The starting design is a 116-residue nanobody that sits against a PPOX class F420-dependent oxidoreductase from Actinomycetes, using all three CDRs and its own N-terminus.

Target sequence: MTATTDEELERLGAATYVSLTTFRRDGRAVATPVWASREADALWVWTEAGSGKVKRLHHDSRVLLAPCDARGRLQGAHVEGTARVSSAPEDLERVTRLHAAKYRLAFHAWRTLGRLVRGLPEYVAVEITLP

Starting design: QLQLVESGGGLVQAGGSMRLSCAASGYFDPDAWGWHRQAPGKQRELVAKIFNGKTDYDDSVKGRFTISRDNTKNTVYLQMNSLKVEDTAVYYCAAILDIATFPVYWGQGTQVTVSS

Predicted structure:
């Protein structure tokens, strides 16, 4: 892994929110502020399986990433990445462990509230690697 | 950053119909949407919500109001039929960009006034 790639992963992994850009079939970009956690050479995102962002990733695994605030205001430059969507139990355990460590009580409170209000959402892990 | 823009409010006679719209700014695609309303002197209350094709309504509007979304336009609608004076309120669009990790965002509100 290059020093530049390690620096970008460190920058993105330290941000509370990361703007995740995915692409529609017509090429239009769609941005979503998400939680992201770094482990080794990847960033991990935890999101709902039926979401638009997951549907777009099935068409086009390219992503752009930049640190942002909760409303999606960018706080740094975009970097390019490749996403892999996974429903594997091992990957779901990994992303939830990483998010629990990084986001602490906020992760547990939101996860519990989401289950109470919306039933049991189906979640997936998204592994993002940088070139 | 995310911006939610409501439109379609105004004055309507009791028994009439009205359609509210709410659009997310150009490159956002919320996971979930809702409509809330706040009548004078009352607390804001949920009217309708939609997530992953599933809808839910307050009992006071069931059968009269319909929430729908247009996935191609990042827009949610509230079709309001058989309007009553008690439906008079400021109507607020709400969105959640990512249901797993993100707070609710609110629009500025649009006034709906139902006259007898």
């Amino acid at each position: 892994m290059t020093a530049t790639t390690d620096e970008e992963l460190e920058r993105l992994g330290a941000a509370t929110y990361v703007s995740l850009t995915t692409f529609r079939r017509d090429g239009r970009a769609v941005a979503t502020p998400v939680w992201a956690s770094r482990e080794a050479d990847a960033l991990w995102v935890w999101t709902e399986a039926g979401s638009g962002k997951v549907k777009r990733l099935h068409h086009d695994s390219r992503v752009l990433l930049a640190p942002c605030d909760a409303r999606g205001r960018l706080q740094g430059a975009h970097v390019e990445g490749t996403a892999r969507v996974s429903s594997a139990p091992e990957d779901l355990e990994r992303v939830t462990r990483l998010h629990a460590a990084k986001y602490r009580l906020a992760f547990h409170a939101w996860r519990t509230l989401g289950r109470l209000v919306r039933g049991l959402p189906e979640y997936v892990a998204v592994e993002i690697t940088l070139p | 950053q995310l911006q939610l823009v409501e439109s379609g409010g105004g004055l309507v006679q009791a028994g009439g119909s009205m359609r509210l719209s709410c659009a997310a700014s150009g490159y956002f695609d919320p996971d979930a949407w809702g409509w809330h309303r706040q009548a004078p002197g009352k607390q804001r209350e949920l009217v309708a919500k939609i997530f992953n094709g599933k809808t839910d309504y307050d009992d006071s509007v069931k059968g009269r109001f319909t929430i729908s979304r247009d996935n191609t336009k990042n827009t949610v609608y509230l079709q309001m039929n058989s309007l009553k004076v008690e439906d008079t309120a400021v109507y607020y669009c709400a969105a959640i960009l990512d249901i797993a990790t993100f707070p609710v965002y609110w629009g500025q509100g649009t006034q709906v006034t139902v006259s007898s």

Residues are numbered sequentially along each chain, not by an antibody scheme. In CDR3, binder Leu97 and Phe102 rest against target Pro33, while Asp98 pairs with target Lys53. CDR1 adds salt bridges from Asp29 and Asp31 to target Arg56 and Lys53, respectively. CDR2 reaches target Glu48, and the backbone of binder Leu2 hydrogen-bonds to that of target Arg71. All structures and effects on binding come from a structure prediction model and are plausible estimates rather than measurements.

The first mutant, T101S, removes a methyl group from a CDR3 threonine lying against target Trp35. It is predicted to bind better and becomes the working design. Ser101 keeps the contact and adds a hydrogen bond to the Trp35 backbone, probably because the smaller side chain can position its hydroxyl more freely.

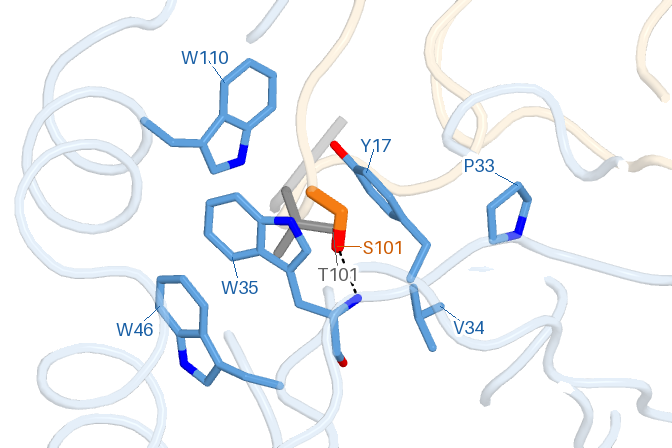
T101S, with the old side chain in gray, the new one in orange, and target residues including Val34 and Trp35 in blue. Each close-up shows one of several predicted models, with close polar atoms joined by dashes; only those that persist from model to model count as bonds in the text.

In CDR2, F51R replaces a phenylalanine that touches target Glu48 and Val117. The modelled interaction gets stronger, and the mutation is kept. Arg51 retains both contacts and forms a salt bridge with Glu48, suggesting that a positive charge suits this acidic neighbour better than an aromatic ring does.

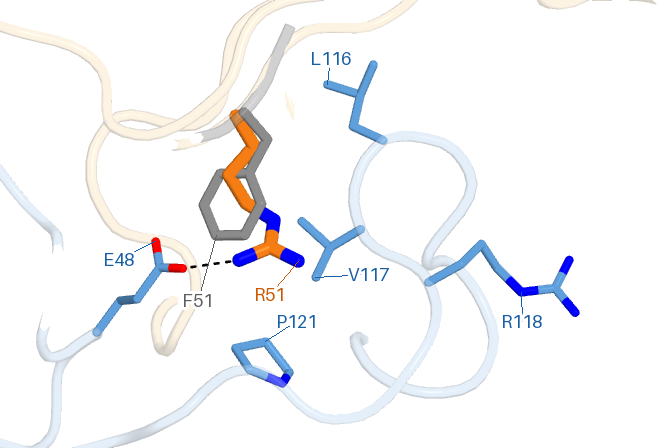
F51R beside target Glu48, Val117 and Arg118.

A100G removes the side chain of a CDR3 alanine resting against target Trp46 and Tyr123. Predicted binding is much stronger, and Gly100 joins the working design. The glycine only grazes the surrounding aromatic residues, while binder Arg51 gains a hydrogen bond to the backbone of target Arg118. The contacts hardly explain so large a gain, though glycine may relieve crowding or backbone strain.

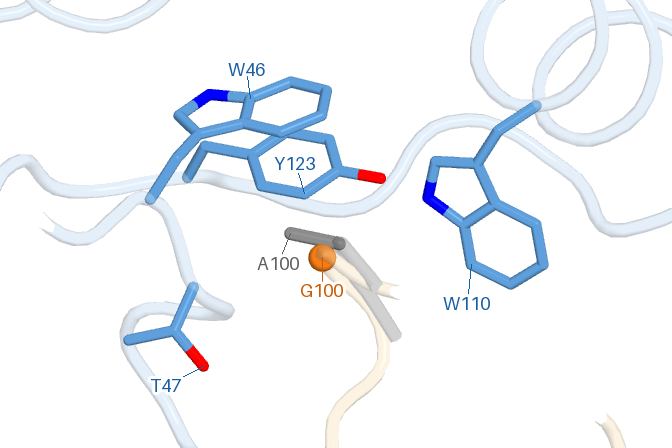
A100G among target Trp46, Trp110 and Tyr123.

L97W puts an indole in place of the CDR3 leucine that meets target Pro33. This mutant is expected to be a far weaker binder, so leucine stays. Trp97 adds contact with target Thr32 and a hydrogen bond to the Ala70 backbone, but the pose shifts and binder Phe28 loses Pro33. The larger ring apparently fits only by displacing the binder.

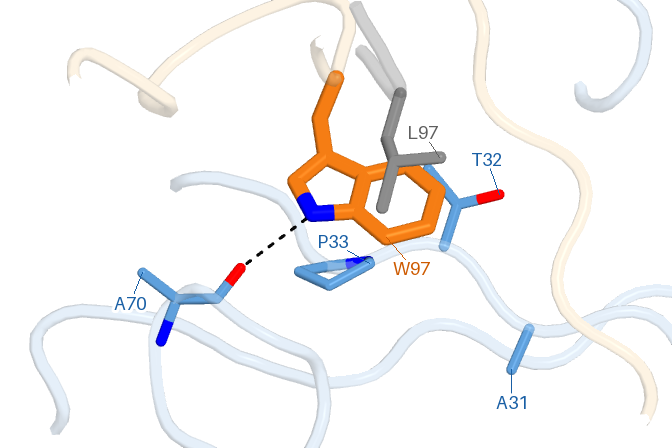
L97W near target Thr32, Pro33 and Ala70.

At the end of CDR3, Y105R replaces a tyrosine that lies along target Ala70 and Arg71 and hydrogen-bonds to the Ala70 backbone. The mutation is predicted to be strongly deleterious and is dropped. Arg105 loses these contacts and brings its charge close to Arg71, making repulsion a likely contributor. Binder Leu2 also loses a hydrogen bond to Arg71.

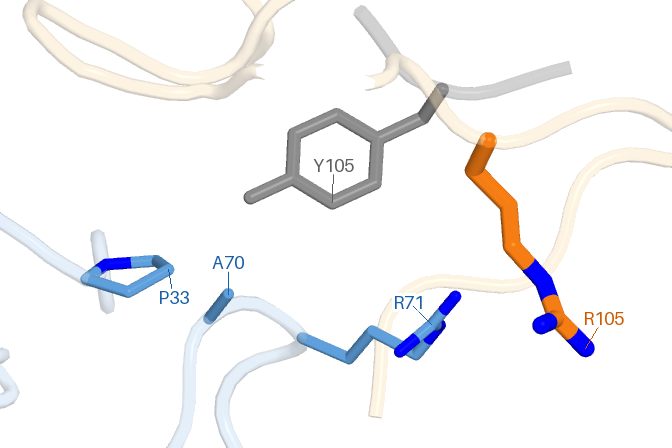
Y105R with target Pro33, Ala70 and Arg71.

N52R introduces a long, basic side chain where a CDR2 asparagine touches target Gly50. The modelled interaction gets much weaker, and Asn52 is retained. Arg52 forms a salt bridge with target Glu48, but the pose moves: binder Asp31 loses its salt bridge with Lys53, and Arg51 trades its hydrogen bond to Arg118 for a close approach of like charges. The added ion pair seems to cost more than it supplies.

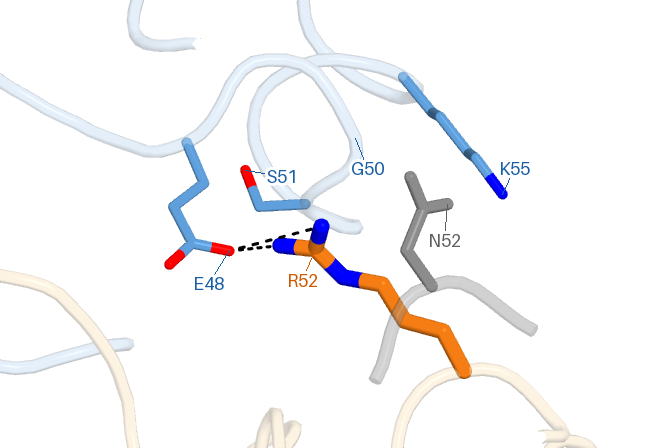
N52R next to target Glu48 and Gly50.

R51Y exchanges the arginine that pairs with target Glu48 and bonds to the Arg118 backbone for a tyrosine. The mutant is predicted to bind far worse and is set aside. It cannot be placed reliably on the target, so its contacts are unknown, although loss of the charge pair is a plausible cause.

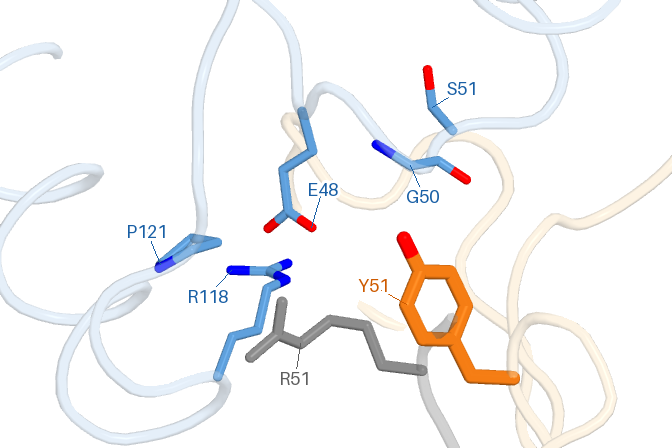
R51Y with target Glu48, Arg118 and Pro121.

In CDR1, F28Y adds a hydroxyl to a ring that touches target Pro33. The mutation is predicted to be beneficial and is carried forward. Tyr28 keeps Pro33, contacts target Ala31 and hydrogen-bonds to the Arg71 backbone, while binder Arg51 gains contact with target Pro121. The hydroxyl probably anchors the ring without sacrificing its nonpolar contact.

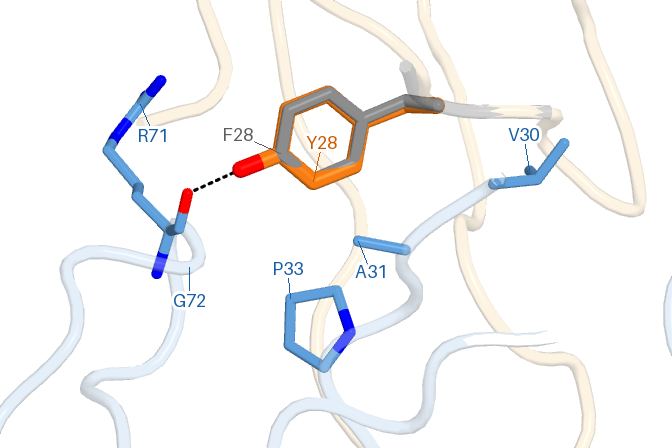
F28Y among target Ala31, Pro33 and Arg71.

R51Y is next made in the Tyr28 background, where the arginine engages target Glu48, Arg118 and Pro121. Predicted binding is weaker, and Arg51 remains. Tyr51 keeps only the Pro121 contact, losing both the salt bridge and the hydrogen bond. Together with the phenylalanine comparison, this suggests that the position depends on arginine's charge and hydrogen-bond donors.

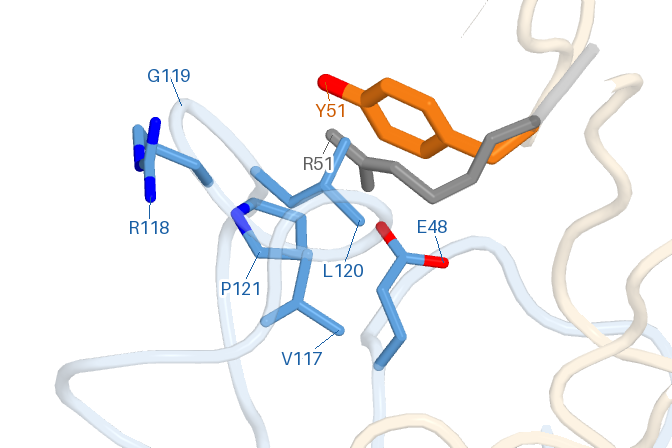
R51Y near target Glu48 and the residues from Val117 to Pro121.

D98Y replaces the CDR3 aspartate that touches target Val34, hydrogen-bonds to Thr47 and pairs with Lys53. The mutant is expected to be a much weaker binder and is not kept. No dependable bound arrangement emerges. Presumably a bulky, neutral ring cannot stand in for a compact carboxylate at this polar site.

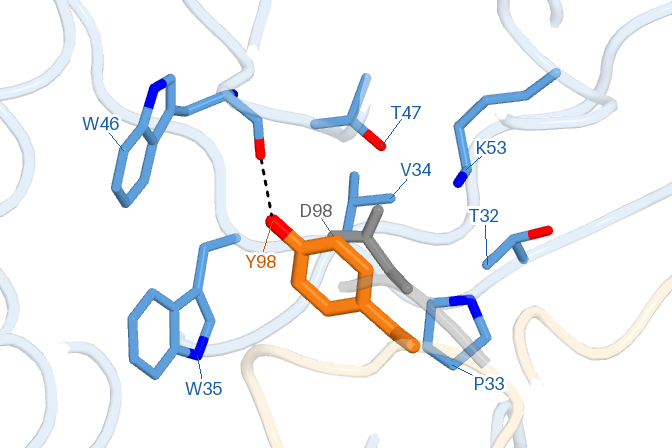
D98Y with target Val34, Thr47 and Lys53.

Y105P substitutes proline for the tyrosine that contacts target Ala70 and Arg71. Predicted binding is far weaker, leaving the working design unchanged. Pro105 still touches Arg71, but the bond to Ala70 disappears, as do the hydrogen bonds between binder Leu2 and Arg71. Since arginine caused similar losses, Tyr105 may also help hold the binder's N-terminus against this target loop.

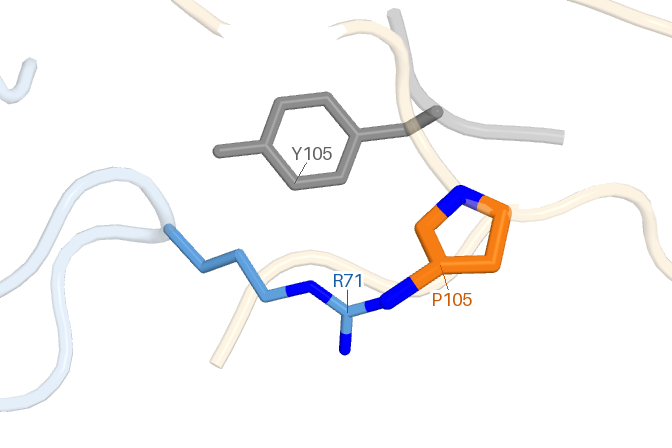
Y105P beside target Arg71, with the old binder superimposed on the new pose.

K49I places a branched, nonpolar side chain where a CDR2 lysine only brushes target Val117 and Arg118. This mutant is predicted to bind worse, so lysine stays. Ile49 makes fuller contact with Val117, but binder Tyr28 loses target Ala31 and Arg51 loses Pro121. These losses may outweigh the local gain, though the contacts give no clear explanation.

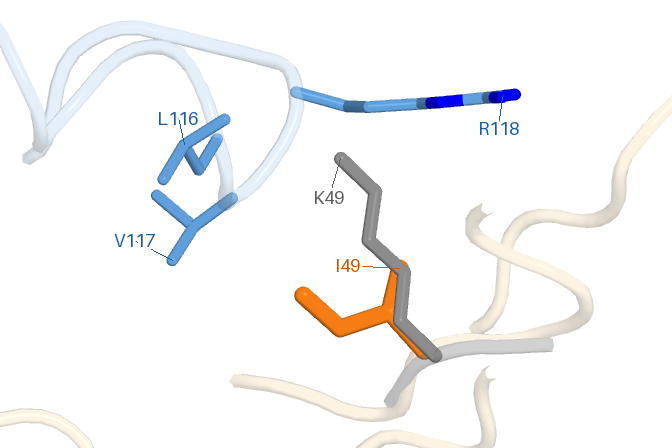
K49I alongside target Leu116, Val117 and Arg118.

S101Y enlarges the serine that rests against target Val34 and Trp35 and bonds to the Trp35 backbone. The mutation is predicted to be highly deleterious and is discarded. Tyr101 also reaches target Tyr17 and Pro33, and its hydrogen bond moves to the Pro33 backbone. Meanwhile, the backbones of binder Ile99 and Phe102 lose their bonds to target Trp110 and Tyr17, respectively. As serine also outperforms threonine, a small residue probably lets CDR3 seat best.

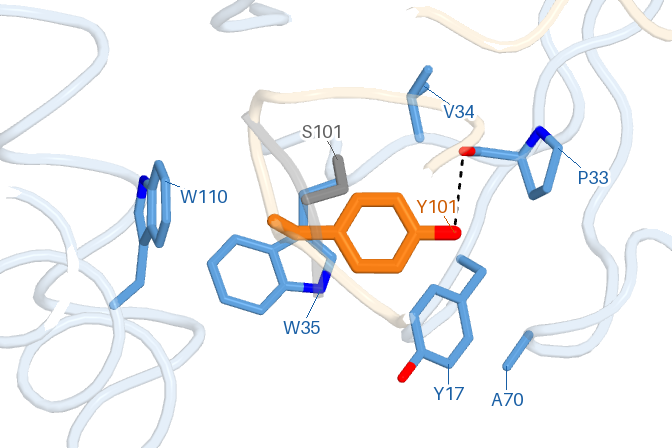
S101Y among target Tyr17, Pro33, Val34 and Trp35.

Y27W alters a CDR1 residue whose backbone hydrogen-bonds to that of target Ala31. The mutation is predicted to be neutral, and Tyr27 is retained. Trp27 touches target Val30 but lacks the backbone bond, so the gain and loss may roughly cancel.

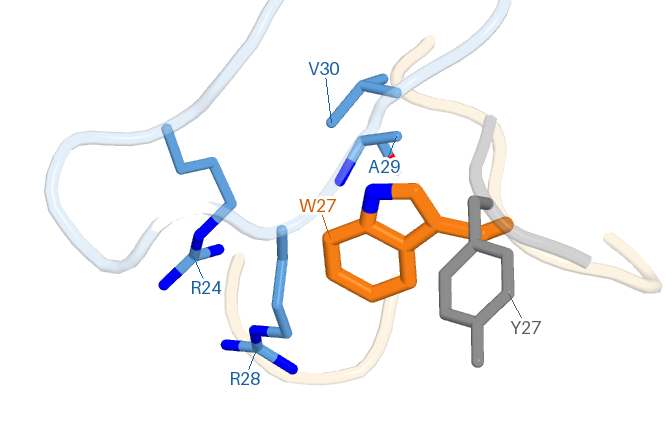
Y27W near target Ala29 and Val30.

V104L lengthens a CDR3 valine that lies against target Trp110. Predicted binding is about the same, and valine stays. Leu104 only skims the indole, which suggests that close contact here contributes little.

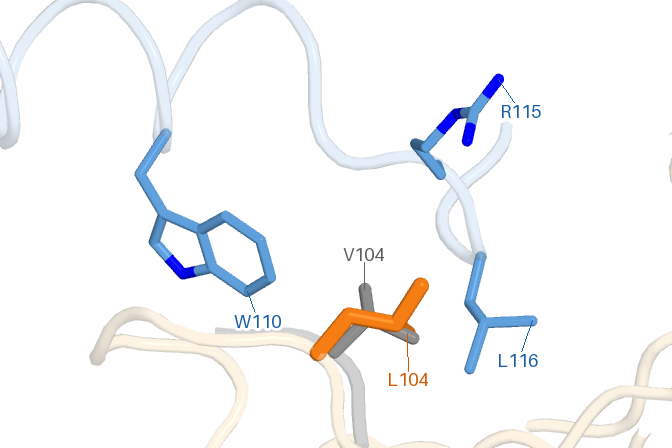
V104L with target Trp110, Arg115 and Leu116.

The best design in the series is F28Y/F51R/A100G/T101S. It is predicted to bind far better than the starting design, and its interface is modelled with confidence.

Final design: QLQLVESGGGLVQAGGSMRLSCAASGYYDPDAWGWHRQAPGKQRELVAKIRNGKTDYDDSVKGRFTISRDNTKNTVYLQMNSLKVEDTAVYYCAAILDIGSFPVYWGQGTQVTVSS

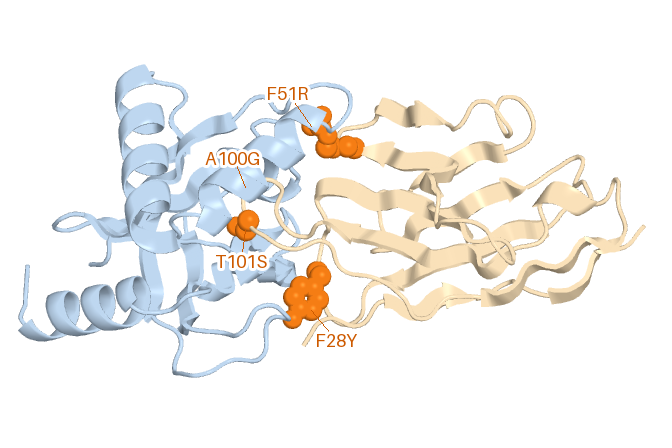
The final complex, with the target in pale blue, the binder in pale orange and the side chains that differ from the start as orange spheres.

Against this target, the predictions favor a compact CDR3, with leucine at 97 against target Pro33, glycine at 100 beside the aromatic residues, and serine at 101 bonding to the Trp35 backbone. They also favor matched charges in specific places: binder Asp98 opposite target Lys53, and Arg51 opposite Glu48. Binder Asp29 and Asp31 supply further salt bridges, although neither is varied here. Tyrosines at 28 and 105 combine ring contacts with hydrogen bonds to the backbone of the target's Ala70–Arg71 loop, while binder positions 27 and 104 each tolerate the similar residue tried.

The predictions disfavor large aromatic residues at binder positions 97, 98 and 101, an aromatic ring at 51, an additional arginine at 52, isoleucine at 49, and arginine or proline at 105. Extra local contact tends not to improve predicted binding when it disturbs the hydrogen bonds and salt bridges elsewhere in the interface.